Mutational analysis of a nanobody designed against a Sphingomonas glyoxalase

The target was a glyoxalase from Sphingomonas sp. Leaf22, represented by this sequence: MLSHVTVGVNDVEQARRFYGPILDVLGLKPRFADAAWAGWQPPAGDRPLFIVTRPFDGGEAAVGNGQMIALLADKRATVDRCHALAMQLGGTDAGQPGVRPHYHPDYYGAYFRDPDGNKLCVCCHLPE

The starting binder was a nanobody of 112 residues: EVQLVESGGGLVQAGGSLRLSCVASGIDVNINGMAWYRQPPGNERDWVATIRGGNLFYADSVKGRFTVSRDNAKNTLYLQMNSLEPEDTATYYCWDPLGNIWGQGTLVTVSS

Residues are numbered sequentially along each chain, without an antibody numbering scheme. The target site combined strand residues, including H4, R31 to D34, W37 and T53, with loop residues A35, A36, R47 and R54 to G58. The nanobody's CDR3 loop lay against target R31, F32 and W37, while CDR2 reached from target D34 to F56. All structures and effects on binding were computational predictions, and none was measured. Each variant was made from and compared with the reference, the best design up to that point.

The first variant carried N32M+P97M. Binder N32 had grazed target W37 and F56, while P97 had rested on target F32 and W37 and hydrogen bonded through its backbone to R31. The result was a large predicted loss. The variant could not be placed reliably on the target, so its contacts offered no explanation.

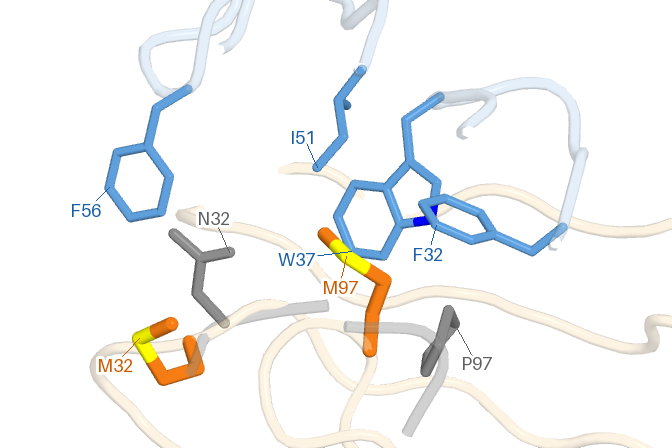
Binder mutations N32M+P97M, with old side chains in gray, new ones in orange, and target F32, W37, I51 and F56 in blue. Only one of the repeated predictions is pictured each time, with dashes for its possible hydrogen bonds; only those that persist from model to model count as bonds in the text.

In P97T+L98F, the same proline was replaced along with L98, which had touched target H4 and made backbone hydrogen bonds to R31 and R47. A large predicted loss followed, again without a dependable binding mode. Proline restricts the backbone, so its removal may have unsettled CDR3 in both variants, although neither isolated it.

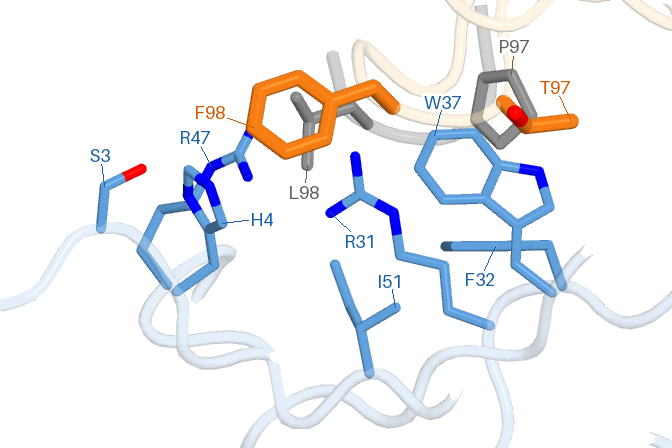
P97T+L98F beside target H4, R31, F32, W37 and R47.

G54K+F57V altered CDR2, where G54 had made no lasting contact and F57 had covered target A35 and A36. This gave a predicted gain and became the reference. Binder K54 lay against target D57 and formed a main-chain hydrogen bond with F56, while V57 kept both alanine contacts. Binder N55 shifted its hydrogen bonding from target F56 to R54 and the P55 backbone, and framework W47 lost its bond to target D34. A better fit along the target loop, with lysine beside an aspartate, may explain the gain.

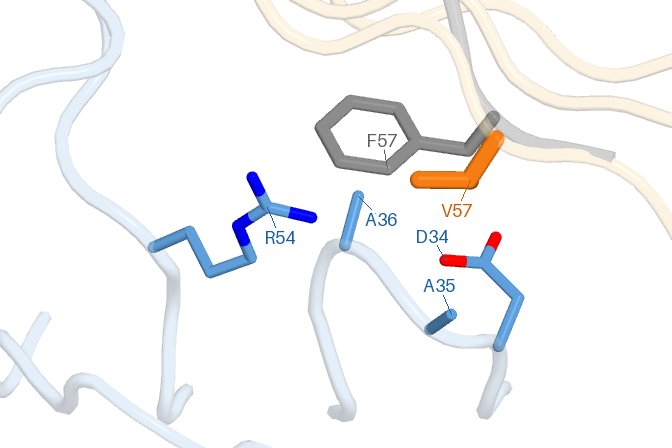
F57V with target D34, A35, A36 and R54.

N30G+L98I replaced binder N30, at the edge of target F56, and the leucine beside target H4. Predicted binding was essentially unchanged, and neither mutation was kept. Binder I98 preserved the leucine's contacts and also reached target W37 and I51, but the wider packing brought no net benefit in this pairing.

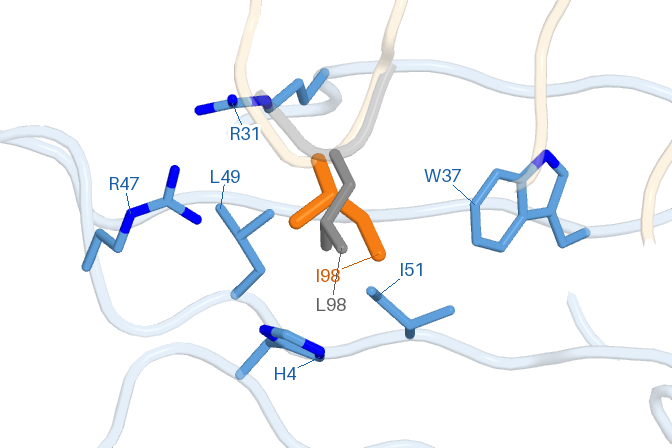
L98I among target H4, R31, W37, R47 and I51.

N30T+N32D changed two CDR1 asparagines, of which N30 had brushed target F56 and N32 had no consistent partner in the reference. A predicted gain made this the new reference. Binder T30 and D32 both touched target F56 lightly, and D32 also grazed W37. Such marginal contacts did not explain the improvement.

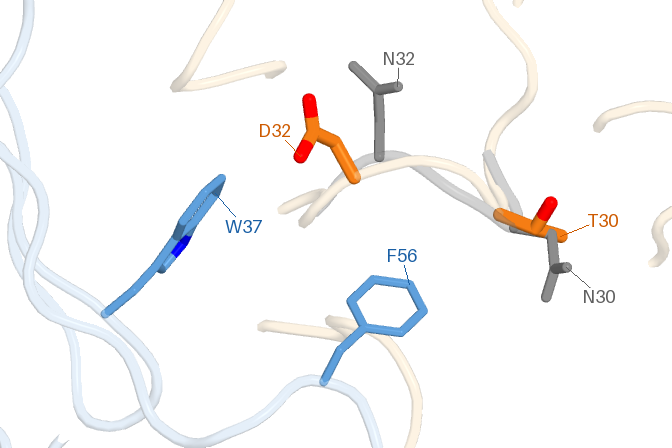
N30T+N32D near target W37 and F56.

In N55V+N100R, binder N55 had hydrogen bonded to target R54 and P55, and N100 had leaned on target R31. There was no appreciable predicted change, so the reference stood. Binder V55 packed against target A36 and R54, suggesting that nonpolar contact could substitute for the hydrogen bonds. Binder R100 formed a salt bridge with target D46 but approached the positive R31, so attraction and repulsion may have cancelled.

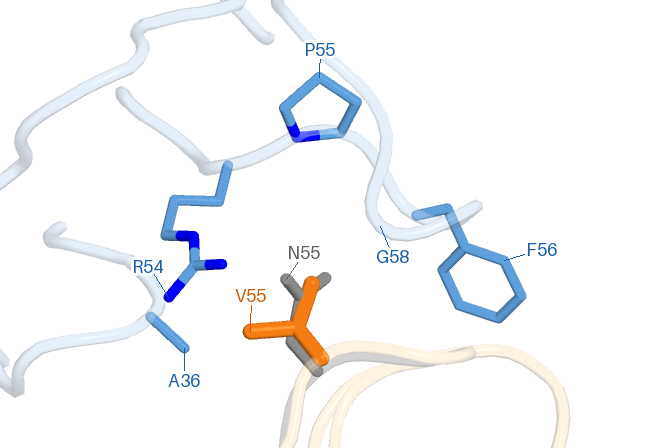
N55V alongside target A36, R54, P55 and F56.

T30I+N55G replaced the threonine near target F56 and the asparagine bonded to target R54 and P55. The predicted loss was large. Neither new residue held a stable contact. Unlike valine, glycine offered no packing against target A36 in exchange for the lost hydrogen bonds, a plausible cause, though T30I may have contributed.

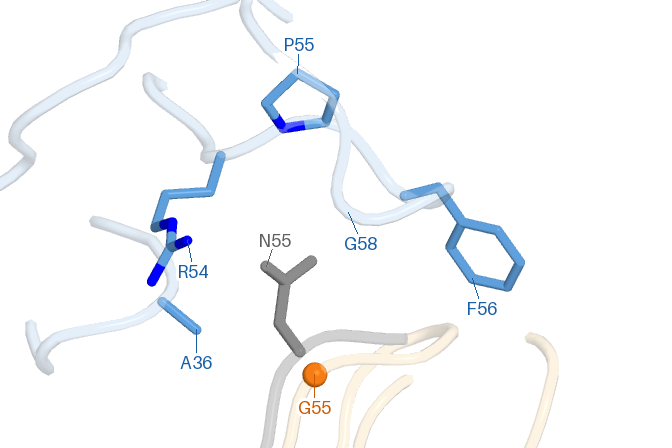
N55G with target A36, R54, P55 and F56.

G53F+N55K exchanged that asparagine together with binder G53, which had skimmed target F56. This variant showed a large predicted loss. Binder F53 packed against target P55 and F56, but K55 only brushed target G58. Binder K54 lost its hold on target F56 and D57, and R52 also parted from F56. The added ring may have displaced its neighbours from the target loop.

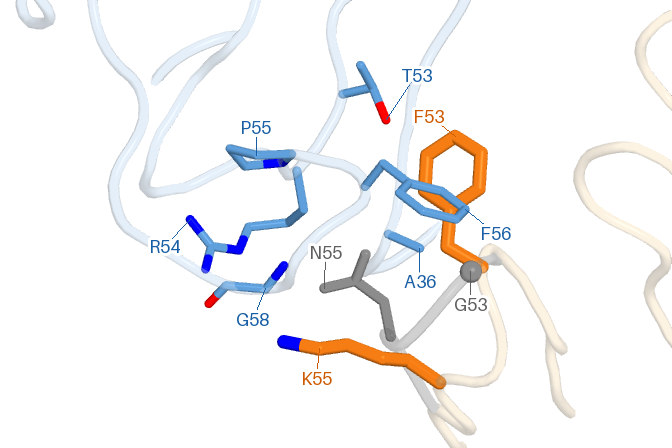
G53F+N55K beside target R54, P55, F56 and G58.

I31V+N55Y+W95Y+G99Y spanned all three CDRs. Besides the bonds of N55, binder W95 had contacted target F32, while I31 had lain near target F56, and G99 near target R31 and R47. Together the mutations produced a large predicted loss. Binder Y55 rested on target R54 and G58 without hydrogen bonding, Y95 scarcely reached target F32, and V31 and Y99 stayed peripheral. Binder V57 also lost target A36, so several weakened contacts may have added up.

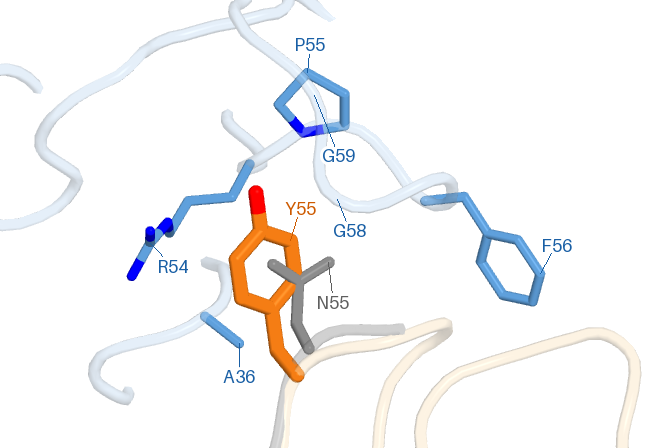
N55Y near target A36, R54, P55 and G58.

K54H+N55D replaced adjacent binder residues that had together engaged the target loop from R54 to D57. The outcome was a large predicted loss. Binder D55 made a salt bridge with target R54, and H54 still touched D57, but the main-chain bond to target F56 disappeared, as did the contact of binder V57 with target A36. The new charge pair apparently could not compensate for a poorer fit.

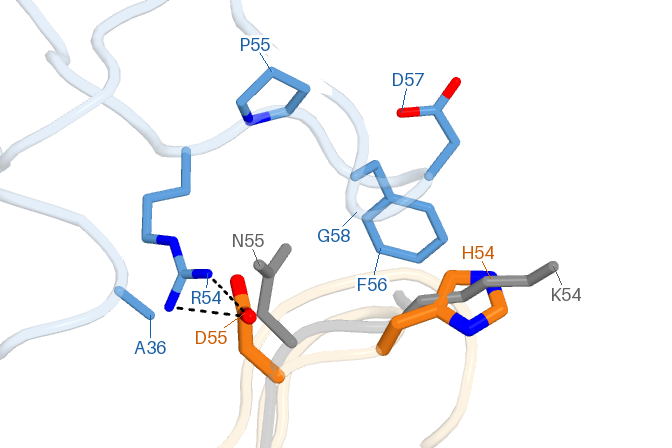
K54H+N55D with target A36, R54, F56 and D57.

In D32G+G53A, both original residues had grazed target F56, and D32 also target W37. A large predicted loss resulted. Binder G32 made no persistent contact, whereas A53 packed against target F56. As with phenylalanine, more contact at position 53 accompanied a worse prediction, perhaps because CDR2 needed a backbone shape that glycine adopts easily. Added flexibility in CDR1 was another possibility.

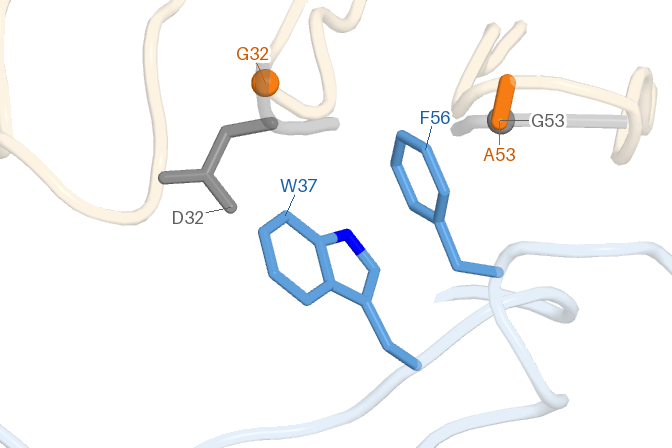
D32G+G53A beside target W37 and F56.

R52K+K54T exchanged binder R52, which had lain against target W37 and F56 and hydrogen bonded to T53, and the lysine beside target D57. The pair incurred a large predicted loss. Binder K52 retained target W37 and T53 but lost F56, while T54 kept its main-chain bond and added hydrogen bonds to the target backbone from F56 to G58. Arginine's flat guanidinium group, which suits aromatic neighbours, or the charge at position 54 may have mattered more than these additions.

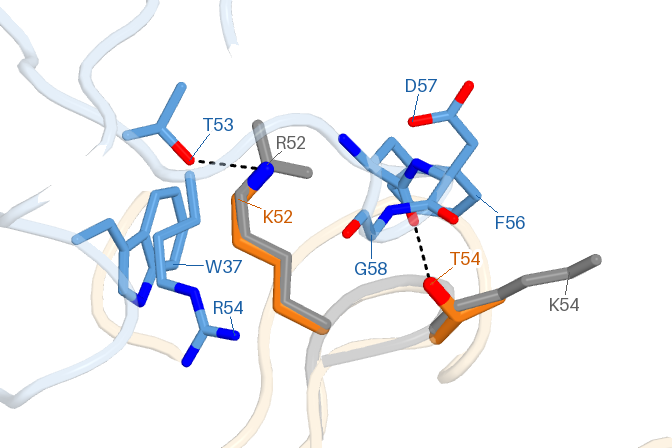
R52K+K54T among target W37, T53, F56, D57 and G58.

G33M+P97M substituted binder G33, barely in reach of target W37, and the proline seated on target F32 and W37. It led to a large predicted loss. Binder M97 still touched both rings but lacked the backbone bond to target R31, and M33 reached target F56. This supported the idea that proline positioned the CDR3 backbone, although crowding at position 33 could not be excluded.

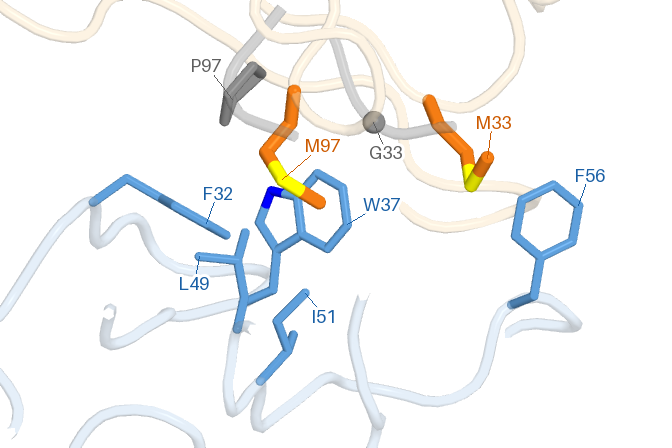
G33M+P97M with target F32, W37 and F56.

T30K+V57I changed the threonine bordering target F56 and the valine over target A35 and A36. Here the predicted loss was large. Both new residues kept the same partners, leaving the result unexplained. Size at position 57 was not an obvious answer, since the starting design had accommodated phenylalanine.

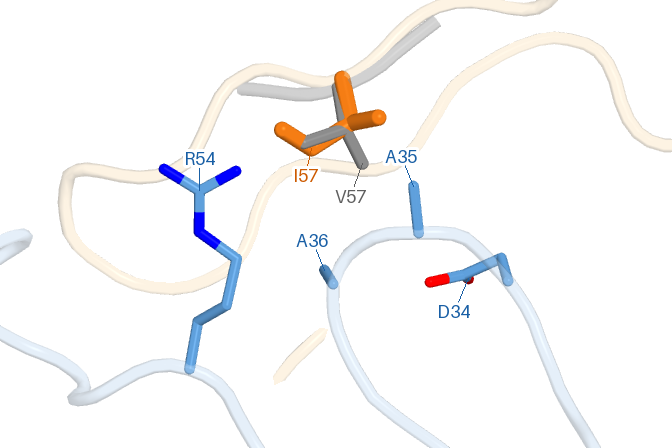
V57I alongside target D34, A35, A36 and R54.

In G33V+T50R+G99Y+N100Y, binder T50 had hydrogen bonded to target D34, N100 had contacted target R31, and the two glycines had made only glancing contacts. The combination gave a large predicted loss, and no reliable complex emerged. Arginine might have complemented the charge of target D34, but four enlarged side chains may simply not have fitted.

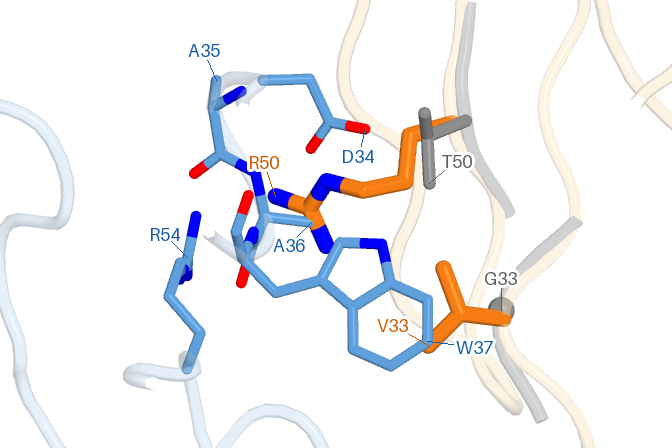
G33V+T50R laid onto the reference's pose, with target D34, A35, A36 and W37.

T30Y+N55V+L98I+N100G replaced the binder residues lying, respectively, near target F56, against R54 and P55, beside H4, and on R31. It yielded a predicted gain and became the reference. Binder V55 again packed against target A36 and R54, and I98 added target W37 while keeping its backbone bonds. Binder Y30 and G100 made only faint contacts, and W95 left target F32. Improved nonpolar packing was a plausible reason, but N55V and L98I had each appeared in a neutral variant, so no single mutation could be credited.

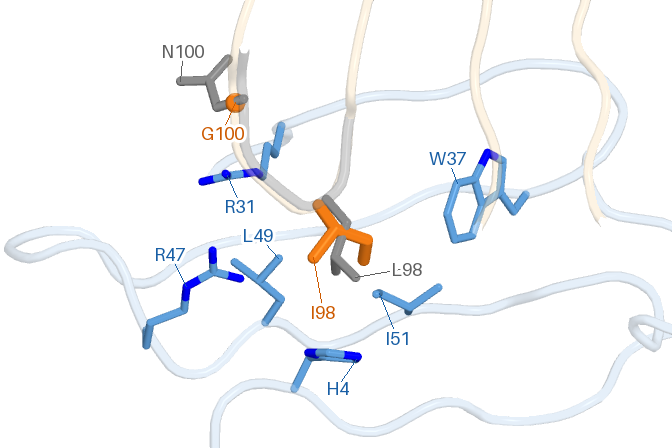
L98I+N100G near target H4, R31, W37 and R47.

This last variant was the best overall, with a confidently modelled interface and a large predicted gain over the starting nanobody. It carried N30Y+N32D+G54K+N55V+F57V+L98I+N100G, giving the sequence: EVQLVESGGGLVQAGGSLRLSCVASGIDVYIDGMAWYRQPPGNERDWVATIRGKVLVYADSVKGRFTVSRDNAKNTLYLQMNSLEPEDTATYYCWDPIGGIWGQGTLVTVSS

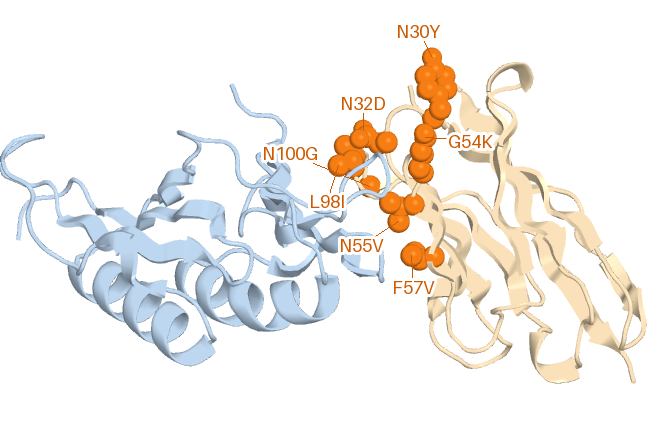
The whole final complex, with the target in pale blue, the binder in pale orange, and side chains that differ from the start as orange spheres.

The predictions favored a binder that held the target from both CDR2 and CDR3. In CDR2, this meant a threonine at 50 to hydrogen bond with target D34, an arginine at 52 against target W37, T53 and F56, and a lysine at 54 beside target D57 with its backbone bonded to F56. Compact nonpolar valines at 55 and 57 suited the surface formed by target A35, A36 and R54, although asparagine also served at 55. In CDR3, the preference was for proline at 97 on target F32 and W37, followed by a branched aliphatic residue at 98, with their backbones bonded to the target arginines. Framework W47 covered target D34 and A35, and binder D32 lay against target W37 in the final design.

The predictions disfavored variants that replaced binder T50, R52 or P97, added side chains to the glycines at 33, 53 or 99, or placed glycine, a charge or an aromatic ring at 55. Because mutations always came in combination, these preferences remained inferences. An extra salt bridge or hydrogen bond was not enough for a predicted gain, and the favored designs combined close packing with intact backbone bonds to target R31, R47 and F56.